# An antibody Fv against a DUF5655 domain-containing protein

The surface this antibody covered on the DUF5655 domain-containing protein ran along a helix near the C-terminus, where charged and hydrophobic side chains sat together, and spread onto neighboring strands, loops and the end of an earlier helix. Every structure and effect here is computational: a prediction, rather than an assay, decided each outcome.

Target sequence: MEIDSVIKEANSIADKYSLELIKIDRTDNTISLRLIIDNEVFIKIYGNTEKDKLNLTLVFRRKRIYGCDSESGKNHCHPFDDPDRHIFIKGRKSIQEFVQESMKFLEETCLL

Starting design: VH: QVQLVQSGAEVKKPGASVKVSCKASGYTFTNTFVNWVRQATGQGLEWMGGMNPNLGITGYAQKFQGRVTMTTNTAISTAYMELSSLRSEDTAVYYCVRYYFGIANSDDRDPISPWGQGTLVTVSS VL: QSVLTQPPSASGTPGQRVTISCSGSSSIMRKNFLSWYQQLPGTAPKLLIYSALVRTSGVPDRFSGSKSGTSASLAIGGLQSEDEADYYCAAIDKKGARAKVFGGGTRLTVL

Backbone model:
């Protein structure tokens, strides 16, 4: 995983869904990004190349309502209806897949 | 398999209230999102409102503000919609729609949005 | 009046391709918060397409969605008699009290 690849994918997705992308922080080995959906809802993207880590979080009013974390081949998600639960998944959740799932969730519920 | 089973058809007089239930079966989640949508005979779909029990949020379409109440009993996986001050134009089939938030991987795990079978409410003198 | 506009009817013959349009204001159509539902006679609606483009699991690939500007389309290729149904687009209206809005629906007849 390369930081520039994460940024490139995030920009592409921001354009696809007409979202604002904000860079929060970048170091040699880490990247923190936000895809802004509205004033209460955003998607947090955190990458760490030393740990081979990608953390994806849908945030509503300061709460994680959906999240997926991958680190060194271990992959899990925290479902909305039980955010303390760990559900193990095959492979890394991609940024595109996570955003697509999050947008479907927001479409089908009354959060917005 | 997730199923939503709604309460049976009702006949009401103008000015009365109706409370429609929607029981989920086939899964163990206690807090699911629920929306209510109605359809008058031969007409289109109309969103009435919805609730997110995990966040304590309920939102109603402006048309129904003051007449509709949506609640849940999570112990029995049942959602309720109550519509008061009924009029003849409230005659419709009322659907519950719940959201099952499945965790997708690359293999075929789209979220599921099941609909109940519908409850006919007839408002007549 | 629906804030999402669909033609009231559409028709085609078996094997042909039919397209159903859905249009709305730029404020509603700006994001890919658009879905398509199929309602067979006497049944509850079924979600076919979400996020404008994505087929729900189990939906045949002859159903596809697209969106450009203030217009979206549902395309049905290889039309079959069981496709005869009412089709609704839906979107999110974040202004005011309405969170979800439906188009007026399109009745598809298979000739």
């Amino acid at each position: 995983m390369e930081i520039d690849s994460v940024i490139k994918e995030a920009n592409s997705i921001a354009d696809k869904y007409s979202l604002e992308l904000i860079k929060i922080d970048r170091t040699d080995n880490t990247i923190s990004l936000r895809l802004i959906i509205d004033n209460e809802v955003f998607i947090k993207i955190y990458g760490n190349t030393e740990k081979d880590k990608l953390n994806l979080t849908l945030v509503f009013r300061r709460k994680r309502i959906y999240g997926c974390d991958s680190e060194s081949g271990k992959n899990h998600c925290h479902p909305f209806d039980d955010p303390d639960r760990h559900i193990f998944i095959k492979g890394r959740k991609s940024i595109q897949e996570f955003v697509q799932e999050s947008m479907k969730f927001l479409e089908e519920t009354c959060l917005l | 398999q997730v199923q939503l089973v709604q309460s049976g058809a009702e006949v009401k007089k103008p000015g009365a209230s109706v409370k429609v239930s929607c029981k989920a079966s086939g899964y163990t989640f206690t807090n699911t999102f629920v929306n209510w949508v109605r359809q008058a005979t031969g007409q289109g779909l109309e969103w009435m409102g919805g609730m997110n029990p995990n966040l304590g949020i309920t939102g109603y379409a402006q048309k129904f503000q003051g007449r509709v109440t949506m609640t849940t009993n999570t112990a029995i996986s049942t959602a309720y919609m109550e519509l008061s001050s009924l009029r003849s134009e409230d005659t419709a089939v009322y659907y519950c729609v719940r959201y099952y938030f499945g965790i997708a991987n690359s293999d075929d795990r789209d979220p599921i949005s099941p609909w109940g079978q519908g409850t006919l409410v007839t408002v007549s003198s | 009046q629906s804030v999402l506009t669909q033609p009231p009817s559409a028709s085609g013959t078996p094997g042909q391709r039919v397209t159903i349009s859905c249009s709305g204001s730029s404020s509603i159509m700006r994001k890919n918060f658009l879905s398509w539902y199929q309602q067979l006679p006497g049944t509850a609606p079924k979600l076919l397409i979400y996020s404008a483009l994505v087929r729900t699991s189990g939906v045949p690939d002859r159903f596809s969605g697209s969106k450009s500007g203030t217009s979206a389309s549902l395309a049905i290729g290889g039309l079959q008699s069981e496709d005869e149904a009412d089709y609704y687009c839906a979107a999110i209206d974040k202004k005011g009290a309405r969170a979800k809005v439906f188009g007026g629906g399109t009745r598809l007849t298979v000739l």

Binder residues are marked HC (heavy chain) or LC (light chain), and all others belong to the target. Numbering is sequential along each chain. Each variant was built on the running best and compared with it.

## LC CDR1 and the CDR3 loops

In the presence of LC asparagine 32 to arginine and LC phenylalanine 33 to leucine, predicted binding appeared diminished. LC Asn32 had hydrogen-bonded to the Lys16 backbone and rested against Tyr17, whereas arginine found no stable partner. LC Phe33 had covered Met103, Leu106 and Glu107, but the smaller leucine reached only Met103. Either loss could have been responsible.

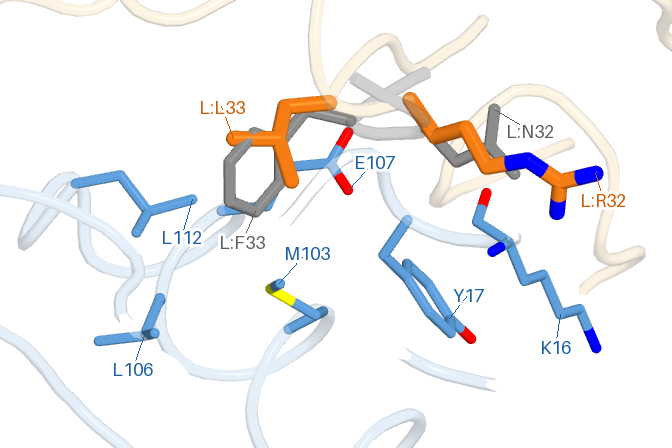
LC asparagine 32 to arginine and phenylalanine 33 to leucine near Lys16, Tyr17 and Met103, with old side chains gray, new ones orange and target residues blue. The close-ups each come from a single predicted structure, whose polar contacts are dashed; some don't hold up in repeat predictions, and the text doesn't count them.

When HC phenylalanine 101 to valine and HC alanine 104 to tyrosine were modeled, the complex was essentially unaffected. Valine kept the contact with Phe80 but gave up Tyr66 and Pro79, while the tyrosine reached Ile87, which alanine had not. Gain and loss may have canceled, and neither substitution was kept.

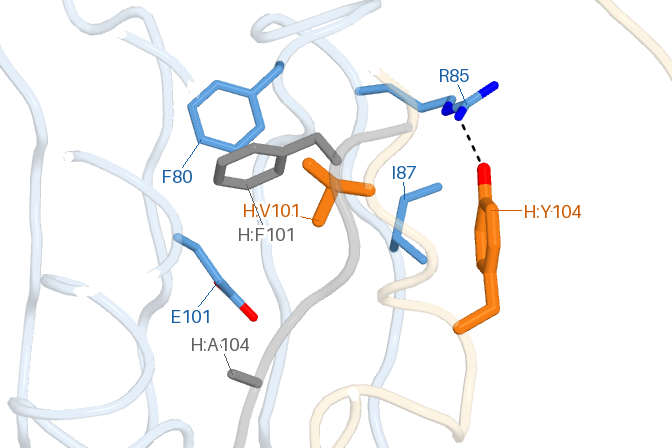
HC phenylalanine 101 to valine and alanine 104 to tyrosine near Phe80 and Ile87, with the old binder laid onto the new pose.

If HC serine 113 to glutamine were made, binding would probably be compromised. The serine had hydrogen-bonded to Glu108, and glutamine merely leaned against it. The longer side chain may have been unable to place its polar end where the hydroxyl had been.

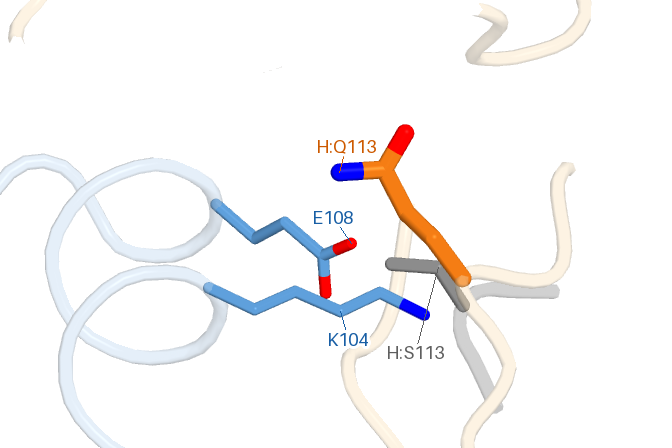
HC serine 113 to glutamine beside Lys104 and Glu108.

With HC tyrosine 99 to asparagine and HC asparagine 105 to tyrosine, modeled binding appeared diminished. The ring of HC Tyr99 had lain across Phe105, Glu108 and Thr109, and asparagine retained only Thr109. HC position 105 hardly reached the target with either side chain, so the missing ring was the likelier cause, though it was not tested alone.

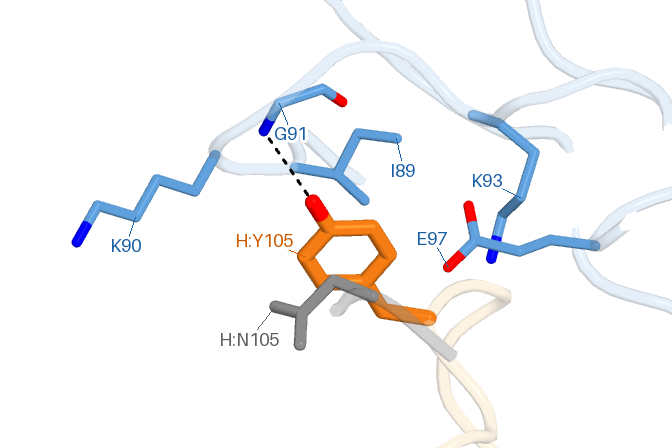
HC asparagine 105 to tyrosine near Ile89, Lys90, Lys93 and Glu97.

When LC serine 35 to glycine was modeled, the complex was destabilized. Both residues only grazed Glu107, so direct contacts explained little. Nearby, LC Phe33 lost Leu106, and glycine's flexibility may have loosened the loop.

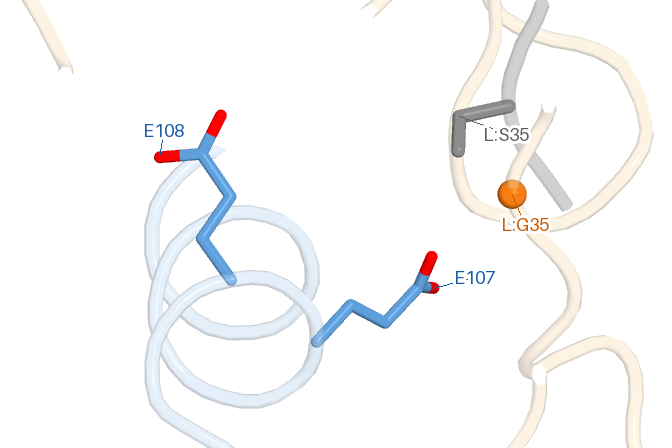
LC serine 35 to glycine beside Glu107 and Glu108.

If HC phenylalanine 101 to glutamate and LC arginine 98 to proline were made, binding would probably be improved. Glutamate traded the ring's packing on Tyr66, Pro79 and Phe80 for a salt bridge with Lys104. Proline settled against Leu112, where arginine had held no lasting contact. Both were plausible gains, and the pair entered the running best together, despite losing the hydrogen bond from HC Ser113 to Glu108.

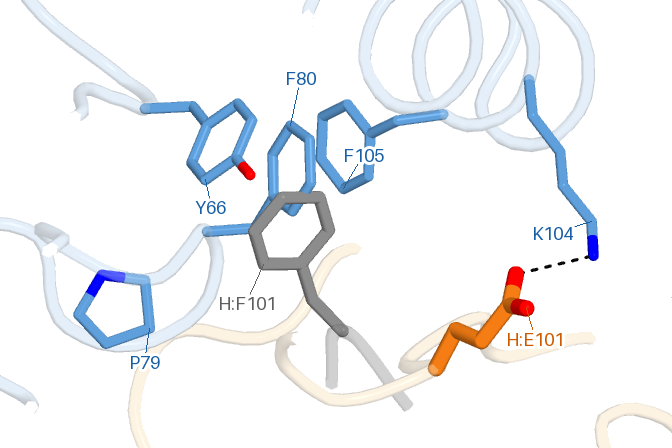
HC phenylalanine 101 to glutamate with Tyr66, Pro79, Phe80 and Lys104.

## The CDR2 loops and the base of LC CDR1

In the presence of HC asparagine 52 to aspartate and HC isoleucine 57 to histidine, predicted binding appeared greatly diminished. HC Asn52 had only brushed Leu111, and HC Ile57 had rested on Phe60. The variant could not be placed on the target with confidence, leaving no new contacts to interpret. A negative charge beside this hydrophobic patch may have been costly, but histidine could not be ruled out.

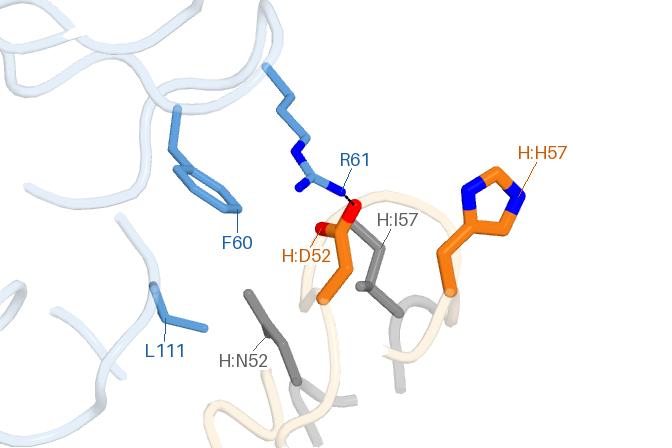
HC asparagine 52 to aspartate and isoleucine 57 to histidine near Phe60, Arg61 and Leu111.

When LC threonine 56 to aspartate was modeled, the complex was stabilized. Threonine had scarcely reached Lys104, whereas aspartate formed a salt bridge with it. LC Lys100 also paired with Glu108, one helical turn along. Matching these charges probably accounted for the gain, and the aspartate was carried forward.

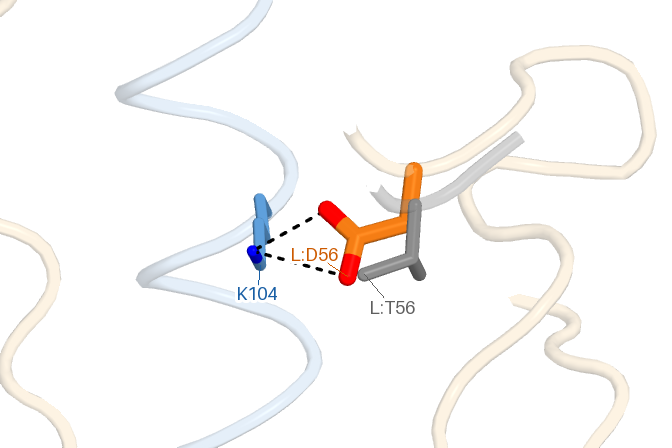
LC threonine 56 to aspartate beside Lys104.

If LC serine 35 to threonine were made, binding would probably be untouched. The added methyl group brought the residue against Glu107 with no evident benefit, so serine stayed. Given the glycine result, a small side chain here may have mattered more for loop shape than for contact.

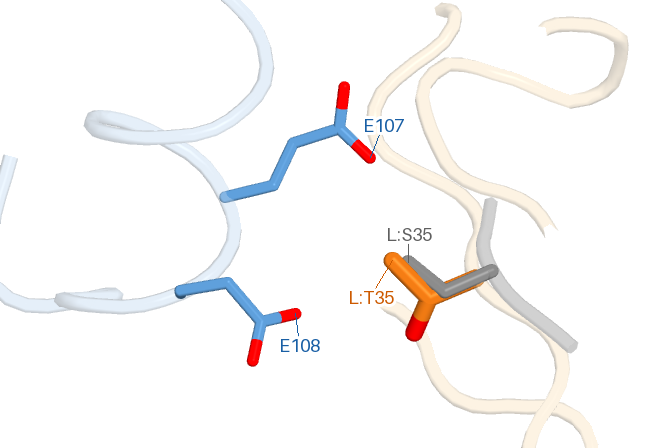
LC serine 35 to threonine beside Glu107 and Glu108.

With LC serine 51 to arginine, modeled binding appeared sharply diminished. Serine had sat against Tyr17 and hydrogen-bonded to Glu107 through both its side chain and its backbone. Arginine kept the backbone bond but reached toward Met103 and the Tyr17 backbone, forming no salt bridge with Glu107. LC Lys100 also lost Glu108. The site was probably too tight for so long a side chain, despite its complementary charge.

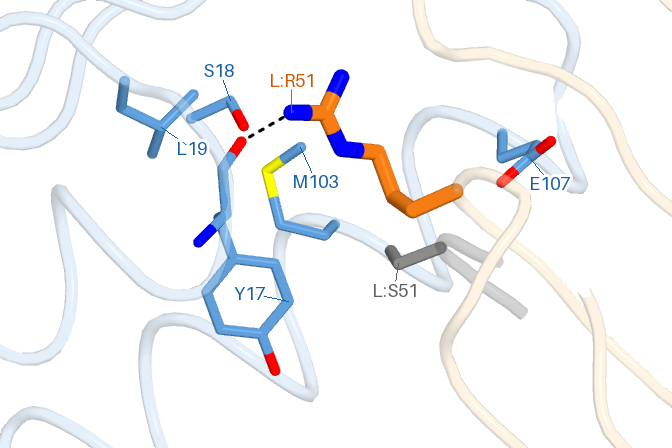
LC serine 51 to arginine among Tyr17, Met103 and Glu107.

## The helix faces and the LC rim

When HC tyrosine 99 to phenylalanine and LC leucine 53 to phenylalanine were modeled, the complex was stabilized. HC Phe99 kept the tyrosine's contacts with Lys104, Phe105 and Thr109, and exchanged Glu108 for Phe80. LC Phe53 lay against Lys16 and Tyr17, where leucine had only skimmed Lys16, plausibly because a broad ring suited the lysine's carbon chain and the neighboring aromatic. LC Arg30 also gained a salt bridge with Asp38. Both substitutions joined the running best.

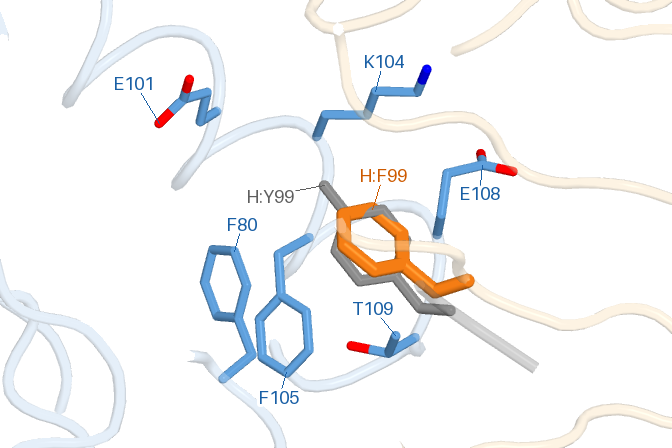
HC tyrosine 99 to phenylalanine among Phe80, Lys104, Phe105, Glu108 and Thr109.

If LC phenylalanine 53 to glutamate were made, binding would probably be compromised. Glutamate gave up the packing on Lys16 and Tyr17 without forming a salt bridge to the lysine, and LC CDR1 lost contacts with Ile37 and Asp38. This spot seemed to reward nonpolar coverage more than opposite charge.

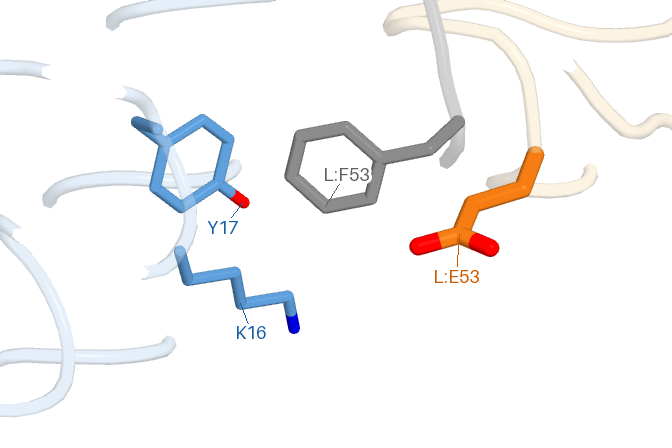
LC phenylalanine 53 to glutamate beside Lys16 and Tyr17.

In the presence of LC arginine 30 to isoleucine, predicted binding appeared unaffected. Arginine had made a salt bridge with Asp38 and a hydrogen bond to the Leu112 backbone, and isoleucine replaced neither. Those interactions may have been too exposed to water to add much. The running best kept its arginine.

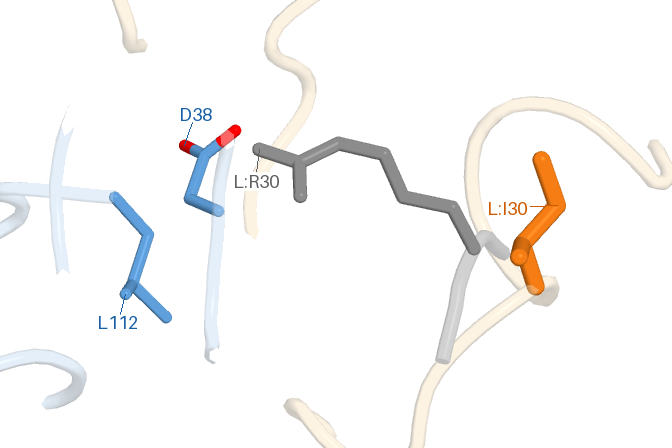
LC arginine 30 to isoleucine near Asp38 and Leu112.

## The heavy chain loops around the C-terminal helix

When HC phenylalanine 33 to leucine was modeled, the complex was destabilized. Both side chains touched Thr109, so the difference seemed indirect: HC Phe99 lost Thr109, LC Tyr37 lost its hydrogen bond to Glu108, and LC Arg30 parted from Asp38. Some packing was gained elsewhere, but the ring may have been needed to hold its neighbors against the helix.

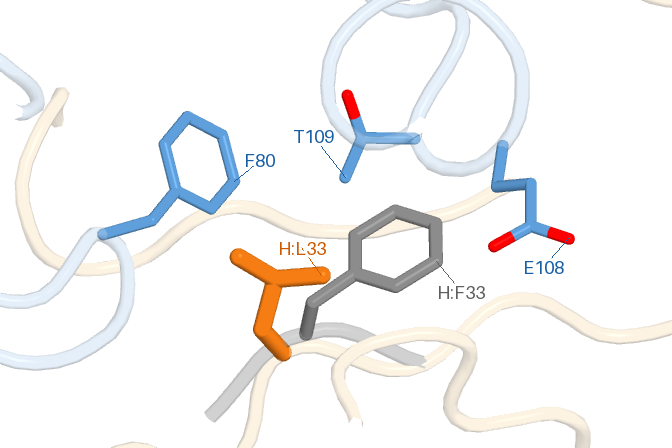
HC phenylalanine 33 to leucine near Phe80, Glu108 and Thr109.

If HC proline 111 to glycine were made, binding would probably be untouched. Proline had no persistent contact, while glycine made a backbone hydrogen bond to Lys104. Extra flexibility may have offset that bond, and proline was retained.

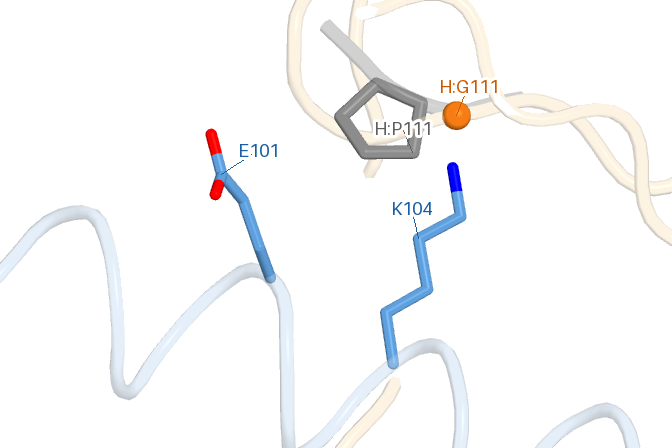
HC proline 111 to glycine near Glu101 and Lys104.

With HC phenylalanine 99 to tyrosine, modeled binding appeared unaffected. The restored tyrosine missed Phe80 but still covered Lys104, Phe105 and Thr109. Either ring evidently served, which suggested that LC Phe53 had supplied most of the earlier paired gain. HC Phe99 stayed.

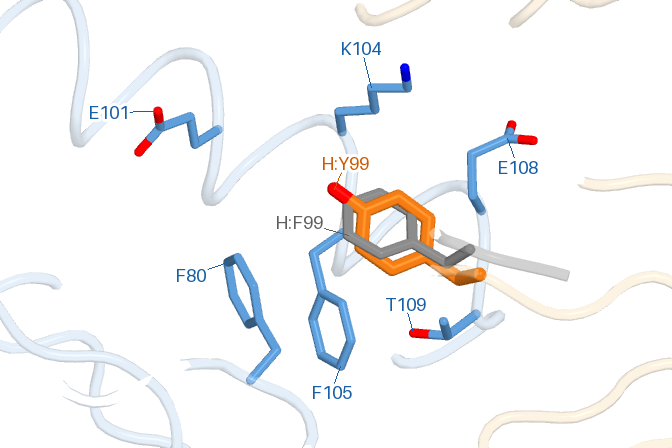
HC phenylalanine 99 to tyrosine among Phe80, Lys104, Phe105 and Thr109.

When HC isoleucine 57 to lysine was modeled, the complex was stabilized. Isoleucine had rested on Phe60, yet lysine made no sustained contact. Instead, HC Asn54 took up Phe60, and HC Asn52 hydrogen-bonded to Thr109 and met Leu111, while HC Leu55 left Ile65. The benefit probably came from the loop reseating, and the lysine was kept. Losing isoleucine was therefore unlikely, by itself, to explain the earlier aspartate and histidine result.

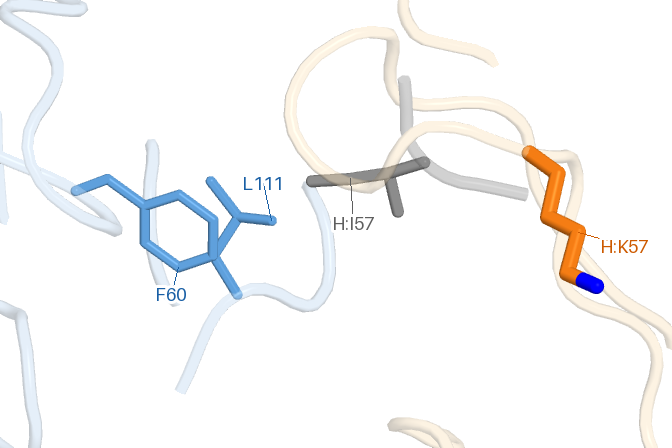
HC isoleucine 57 to lysine near Phe60 and Leu111.

## The whole interface

That variant was the best overall, with a confidently modeled interface and predicted binding far better than at the start. It carried HC Lys57, Phe99 and Glu101, and LC Phe53, Asp56 and Pro98.

Final design: VH: QVQLVQSGAEVKKPGASVKVSCKASGYTFTNTFVNWVRQATGQGLEWMGGMNPNLGKTGYAQKFQGRVTMTTNTAISTAYMELSSLRSEDTAVYYCVRFYEGIANSDDRDPISPWGQGTLVTVSS VL: QSVLTQPPSASGTPGQRVTISCSGSSSIMRKNFLSWYQQLPGTAPKLLIYSAFVRDSGVPDRFSGSKSGTSASLAIGGLQSEDEADYYCAAIDKKGAPAKVFGGGTRLTVL

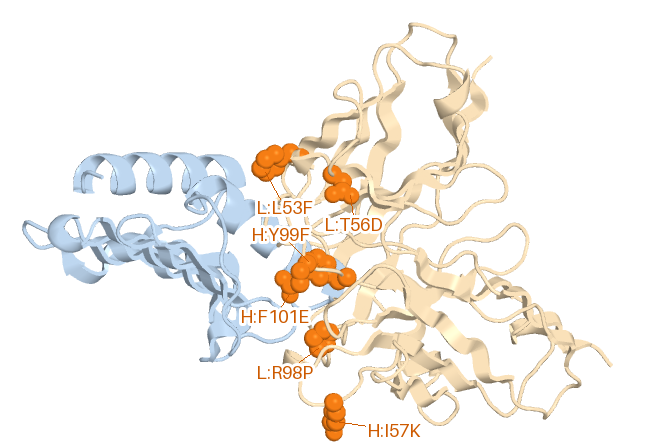
The final complex, with the target pale blue, the binder pale orange and side chains that differ from the start as orange spheres.

The predictions favored aromatic rings at HC 33 and HC 99, over Phe80, Phe105 and Thr109, and at LC 53, against Lys16 and Tyr17. They also supported keeping LC Asn32 and Phe33, tested only as a pair. The helix's charged residues suited LC Asp56 opposite Lys104, and small hydroxyl side chains at LC 51 for Glu107 and HC 113 for Glu108.

Near Phe60 and Leu111, the models favored HC Asn52 in contact with the target and lysine at HC 57. HC Glu101 and LC Pro98 were favored together, although in the final model the glutamate lay against Pro79 and Phe80 instead of pairing with Lys104.

The changes to avoid, by these predictions, were shrinking the central rings, lengthening those serines, putting glycine at LC 35, and combining HC Asp52 with HC His57. A nearby opposite charge was not enough to justify arginine at LC 51 or glutamate at LC 53: charge seemed to help where the side chain also fitted and could reach its partner.